# Reading a nanobody interface with a probable methyltransferase

The target is a probable uroporphyrin-III C-methyltransferase from Actinomycetes, possibly a single domain of it: MQPTVVRVARVADPAGPADGVRVLVERLWPRGTARTAVVLDGWYRGLAPSDELRTWYGHDPSRFAEFAERYRAELRETDRAAALDRLRELAAGGPVTLLTASGSPAISQAAVLAEVLTGEG

The starting binder is a 119-residue nanobody: EVQLVESGGGLVQAGGSLRLSCAASGFTFSNYVMGWYRQAPGKQRVVVASIYRGGRTDYANSVKGRFTISRDNAKNTVYLQMNSLKPEDTAVYYCARWFFFDDRDDISWGQGTQVTVSS

A model of the two together, with the target as the first chain:
Amino acid sequence: MQPTVVRVARVADPAGPADGVRVLVERLWPRGTARTAVVLDGWYRGLAPSDELRTWYGHDPSRFAEFAERYRAELRETDRAAALDRLRELAAGGPVTLLTASGSPAISQAAVLAEVLTGEG
Amino acid sequence: EVQLVESGGGLVQAGGSLRLSCAASGFTFSNYVMGWYRQAPGKQRVVVASIYRGGRTDYANSVKGRFTISRDNAKNTVYLQMNSLKPEDTAVYYCARWFFFDDRDDISWGQGTQVTVSS
Repeated sequence: MQPTVVRVARVADPAGPADGVRVLVERLWPRGTARTAVVLDGWYRGLAPSDELRTWYGHDPSRFAEFAERYRAELRETDRAAALDRLRELAAGGPVTLLTASGSPAISQAAVLAEVLTGEG
Repeated sequence: EVQLVESGGGLVQAGGSLRLSCAASGFTFSNYVMGWYRQAPGKQRVVVASIYRGGRTDYANSVKGRFTISRDNAKNTVYLQMNSLKPEDTAVYYCARWFFFDDRDDISWGQGTQVTVSS
């Protein structure tokens, strides 16, 4: 009934009331970031891209289209299903903000995951 | 060391009310999702209510409209207001700290407080 709202932000960005449930999508805790300095509801390490894919990508904008395709393929693997289902349940119940340590959130794994959660492919 | 201590349980007549409290220590309370679970005799522990750091709440269908979860970050305390109690609400109630990891082993539990609702 209600539209799904999934936002993307940097982990260091100030939290706002529109953010809803804030979840980190990184394999490792962001370096130099104290836990107490982060407004965070949860951490889904298993939904982050594989280390191989992340290293290959290197946040190179010219590679983003291929990165997004390969990351979507990783998200379809069976070992991601429970975490992805739980995140879909959260998004169905209200706004969710996906947090990334990336300096360029729009070409991050969080942007791709947000599209997956909203049904945009 | 994480500690969660529940209180407020007891015996109450059907239709009555109880308020459970959970005092938390050993971690930065305001950084965690908190919740209440219950375990009836011979049954598995099931979630009753959750409260996120931003104030969003979720409830099991069996308690919606009757139970209210809340938190006081200044006192490191989470509460469960239980109204219109029914005999089927009889259970040990557990406070829980959880952090939506892919692995449920990250849930920390209190020792529980007994709630008994007589008909």

The site covers the target's Arg35 to Leu47, including a loop from Val38 to Tyr44, along with strand residue Val21 and a helix bearing Arg86 and Leu90. All three nanobody binding loops, CDR1 to CDR3, reach it. Numbering is sequential along each chain, with no antibody scheme, and residues belong to the nanobody unless assigned to the target.

All structures and binding effects here are computed, not measured, and may be mistaken. Each trial mutates the parent, the best design so far, and is compared with it.

## Along the target's central loop

Trial 1. Would I regret ordering Arg53Ala/Phe99Leu/Phe101Val?

Prediction: No, binding improves, and this becomes the parent. Ala53 gives up arginine's contacts with target Val39 to Asp41, except a backbone hydrogen bond to the latter. Leu99 still lies against target Leu40 to Gly42 but leaves target Arg35 and Trp43. Val101 loses a backbone bond to target Arg86 and grazes target Trp43. Meanwhile, Asn31 gains hydrogen bonds to the target backbone at Thr36 and Val38. Smaller side chains may let CDR1 settle in, though no single mutation can take the credit.

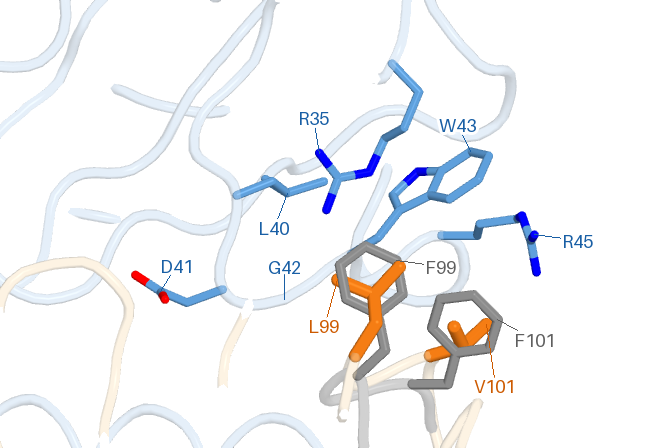
Phe99Leu and Phe101Val near target Arg35 and Leu40 to Trp43, with old side chains gray, new ones orange and target residues blue. Each close-up shows one of several predicted models, with close polar atoms joined by dashes; the discussion ignores those that don't recur across predictions.

Trial 2. How, does Val101Leu change binding?

Prediction: It boosts binding and is carried forward. Where valine only brushes target Trp43, leucine rests against it, and the backbone bond to target Arg86 returns. Phe100 gains a backbone pairing with target Asp41, although it and Asp102 shed some other contacts. Leucine's extra reach probably suits the tryptophan ring.

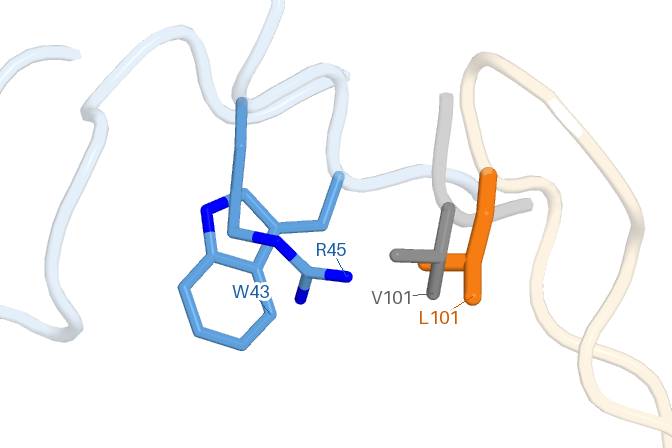
Val101Leu beside target Trp43 and Arg45.

## Around the loop and the neighboring helix

Trial 3. Does binding rise after Asn31Ser?

Prediction: No, it falls sharply. Asn31 hydrogen-bonds to the target backbone at Thr36, Val38 and Leu40, and nestles against target Val38 and Val39. Serine keeps only the bond to target Val38 and a backbone bond to target Arg35. Its short hydroxyl apparently cannot replace an amide that bridges several backbone groups.

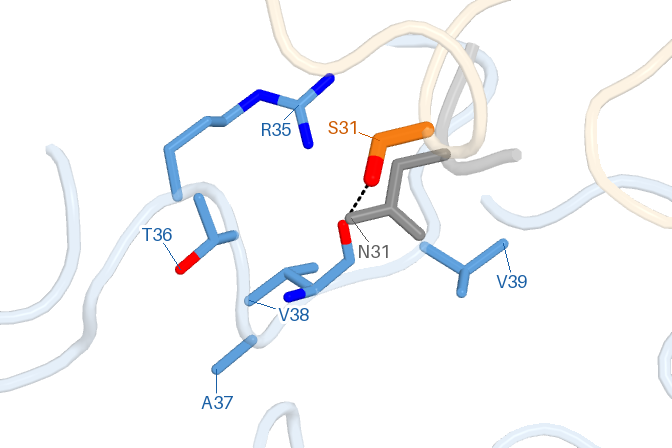
Asn31Ser beside target Arg35 to Val39.

Trial 4. Might Ser30Asn/Tyr32Pro/Asp102Gly bind more poorly?

Prediction: Yes, much poorer binding is expected. The nanobody shifts, and Asn30 bonds to target Thr36 and Val38 while Asn31 lets go of them. Pro32 loses tyrosine's contact with target Arg35, and Gly102 loses aspartate's bond to target Gly46. The damage cannot be assigned to one mutation.

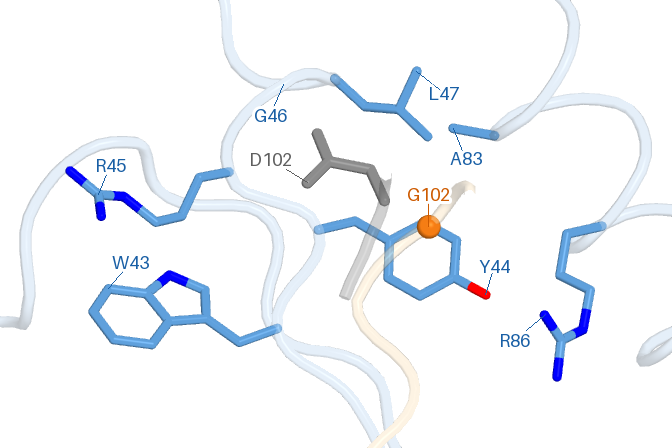
Asp102Gly among target Trp43 to Leu47, Ala83 and Arg86.

Trial 5. Is Arg56Met an order I'd regret?

Prediction: Probably, as binding gets far worse. Arginine lies against target Val21 and Gly93 and hydrogen-bonds to the backbone of target Leu90, near the helix's end. Methionine, which has no side-chain donor, merely skims target Val21, and Tyr52 loses contact with target Leu90.

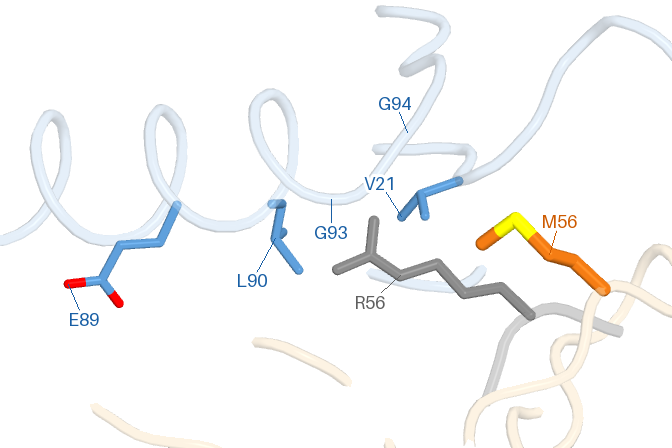
Arg56Met near target Val21, Leu90 and Gly93.

Trial 6. What does Asn31Leu do to binding?

Prediction: It erodes binding severely. Leucine leans on target Arg35 and Thr36 but forfeits the bonds to the target's Thr36, Val38 and Leu40. Since leucine is close to asparagine in size, the polar amide seems to be what matters.

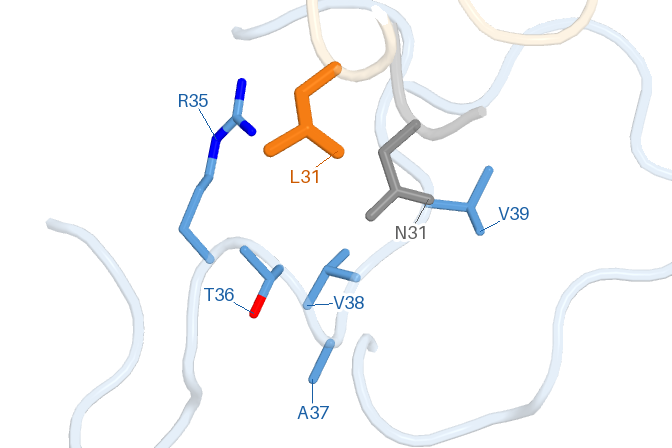
Asn31Leu beside target Arg35 to Val39.

Trial 7. Does Asp102Tyr raise binding?

Prediction: No, binding drops steeply. Aspartate sits against target Tyr44 and bonds to the backbone of target Gly46. Tyrosine instead reaches target Asp79, Ala82 and Ala83, while Leu101 and Asp105 lose their links to target Arg86. The bulky ring may pull CDR3 out of place.

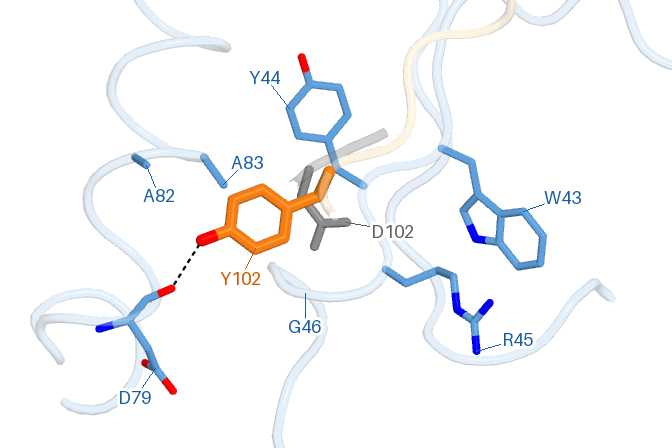
Asp102Tyr with target Tyr44, Gly46, Asp79, Ala82 and Ala83.

Trial 8. Should we expect weaker binding from Tyr32Phe/Tyr52Leu/Leu99Phe?

Prediction: Yes, far weaker. In the parent, Tyr32 meets target Arg35, Tyr52 spans target Val21, Asp41 and Leu90, and Leu99 covers target Leu40 to Gly42. The variant cannot be placed reliably, so its contacts offer no explanation.

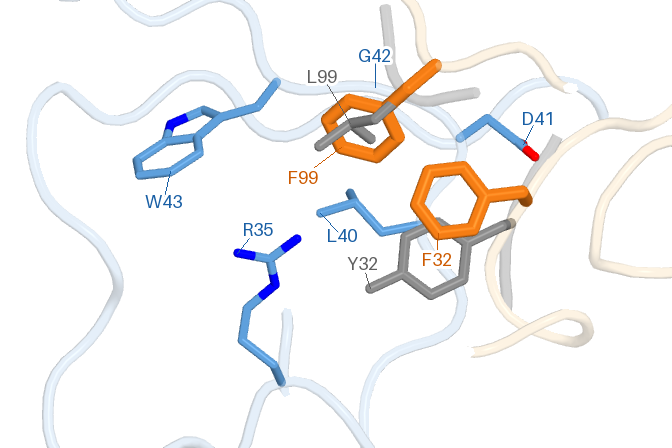
Leu99Phe and Tyr32Phe with target Arg35 and Leu40 to Trp43.

Trial 9. Would I be sorry to have ordered Asp102Lys?

Prediction: Probably, since binding gets worse. Lysine loses the bond to target Gly46 and only brushes target Tyr44 and Ala83. Asp58 gains a salt bridge to target Arg86, but Asn31 and Leu99 lose loop contacts. Together with the tyrosine and glycine variants, this suggests that position 102 suits a short hydrogen-bond acceptor.

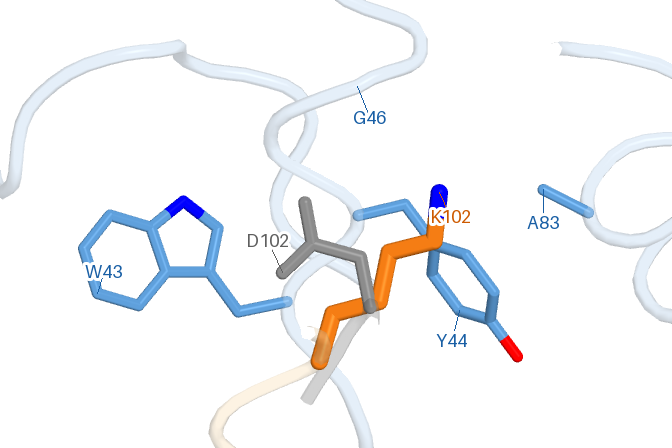
Asp102Lys near target Tyr44, Gly46 and Ala83, with the old binder laid onto the new pose.

Trial 10. Briefly, how does Phe29Val/Leu101Phe/Arg104Asn affect binding?

Prediction: It weakens binding greatly. Phe101 keeps leucine's contacts and adds target Arg45, while positions 29 and 104 have no lasting target contact before or after. Asn31, however, loses its hold on target Val38 and Val39. CDR1 may be reshaped, but the cause is not isolated.

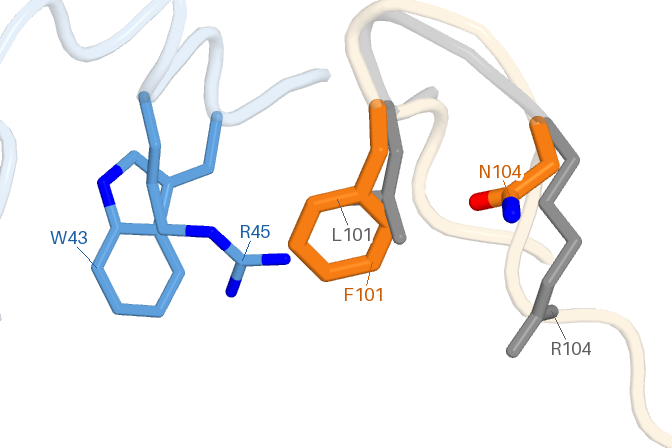
Leu101Phe and Arg104Asn with target Trp43 and Arg45.

Trial 11. Does binding go up with Arg56Asn?

Prediction: No, it falls a long way, and no dependable bound structure emerges. Asparagine can donate hydrogen bonds, but is probably too short to reach the backbone of target Leu90 as arginine does.

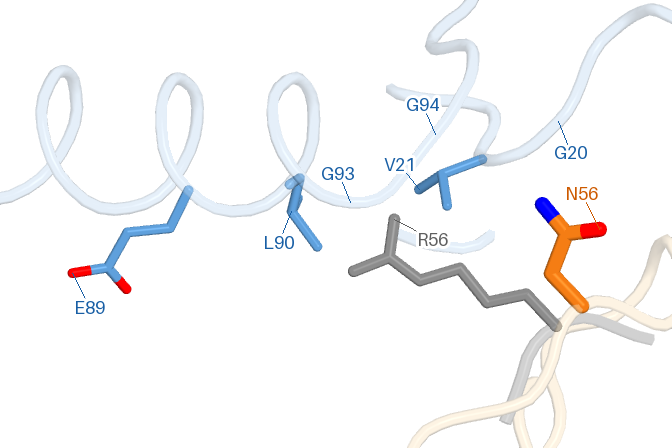
Arg56Asn with target Val21, Leu90 and Gly93.

Trial 12. Might Arg56Trp hold the target less well?

Prediction: Yes, much less well. Tryptophan trades arginine's contacts for target Gly20, Gly94 and Pro95, and Asn31 loses contacts across the site. Bulk seems a poor substitute for a flexible chain with a hydrogen-bonding tip.

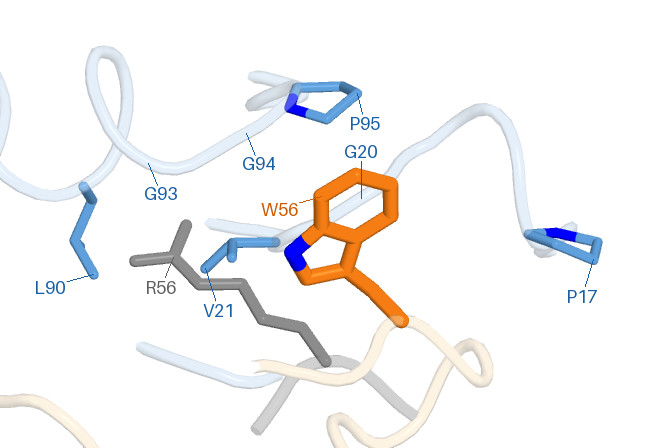
Arg56Trp among target Gly20, Val21, Leu90, Gly94 and Pro95.

Trial 13. Would ordering Val33Asn be cause for regret?

Prediction: Probably, because binding gets far worse. Valine rests against target Asp41, whereas asparagine hydrogen-bonds to that residue's backbone. Gly54, Leu99 and Phe100 gain contacts, but Asn31 loses its bonds to target Thr36 and Val38. The new bonds apparently cost more than they contribute.

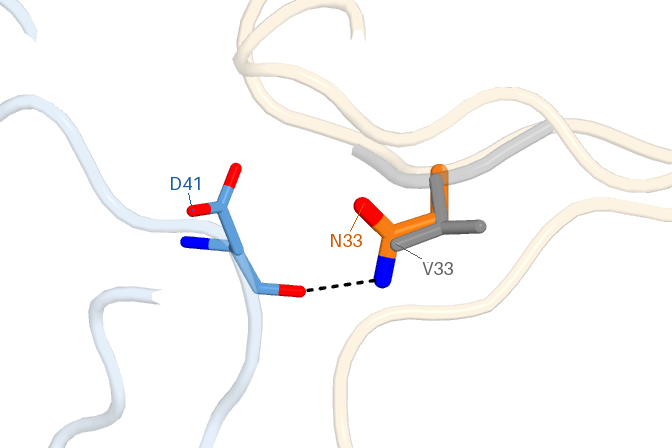
Val33Asn beside target Asp41, with the old binder laid onto the new pose.

Trial 14. In short, what is the effect of Arg56Val?

Prediction: It erodes binding heavily, leaving no trustworthy pose to inspect. Valine has neither arginine's reach nor its donor groups, so the bond to target Leu90 is presumably lost.

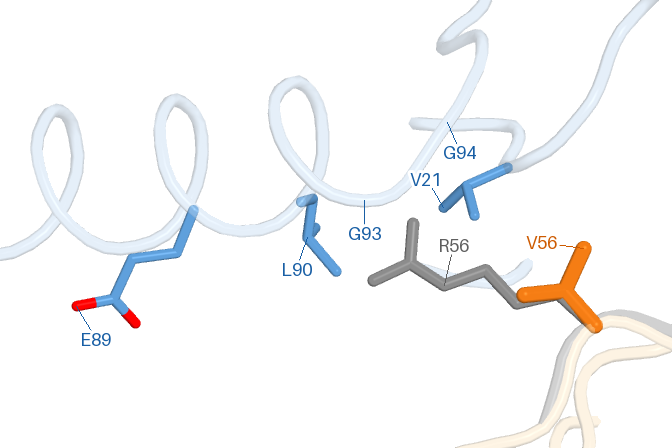
Arg56Val near target Val21, Leu90 and Gly93, with the variant laid onto the parent's pose.

## Within CDR3

Trial 15. Does binding rise after Trp98Ile?

Prediction: Yes, it rises substantially, and this becomes the parent. Neither side chain touches the target steadily, and Leu99 and Phe100 actually lose packing against target Asp41 and Leu90, respectively. The contacts do not explain the gain, though a smaller residue might help CDR3 adopt its bound shape.

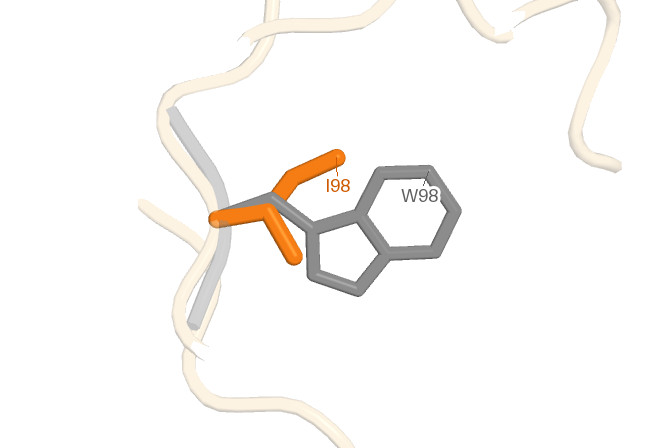
Trp98Ile, with no target residue close enough to be drawn.

Trial 16. Might Phe100Tyr bind more poorly?

Prediction: No, binding should be similar, and the parent stays. Both residues pair their backbone with that of target Asp41 and Trp43, which plausibly makes a ring hydroxyl unimportant.

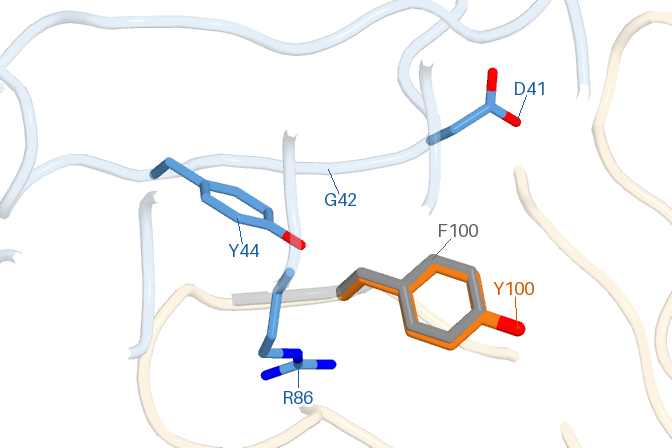
Phe100Tyr near target Asp41, Gly42, Tyr44 and Arg86.

## The interface as a whole

The best design carries Arg53Ala/Trp98Ile/Phe99Leu/Phe101Leu, has a confidently modelled interface, and is predicted to bind far better than the start: EVQLVESGGGLVQAGGSLRLSCAASGFTFSNYVMGWYRQAPGKQRVVVASIYAGGRTDYANSVKGRFTISRDNAKNTVYLQMNSLKPEDTAVYYCARILFLDDRDDISWGQGTQVTVSS

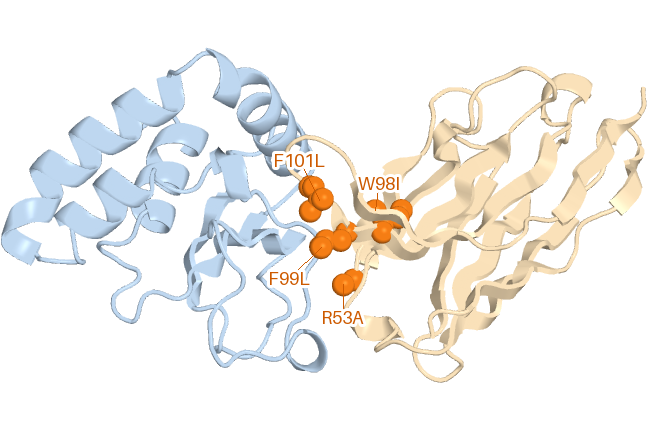
The final complex, with the target pale blue, the binder pale orange and side chains that differ from the start as orange spheres.

The predictions favor a binder that hydrogen-bonds to this target's exposed backbone. That means an amide at Asn31 for target Thr36 and Val38, a long donor at Arg56 for target Leu90, and a short acceptor at Asp102 for target Gly46. Between these anchors, they favor Val33 against target Asp41, Leu101 against target Trp43, and either phenylalanine or tyrosine at position 100, where the backbone does the bonding. Tyr32, Tyr52 and Leu99 add packing, and Asp105 forms a salt bridge with target Arg86, though none is tested alone.

Away from direct contact, the predictions prefer isoleucine to tryptophan at position 98. They discourage replacing the polar anchors, whether with greasy side chains or polar ones of a different reach, and adding new contacts at the expense of Asn31's hold on the target.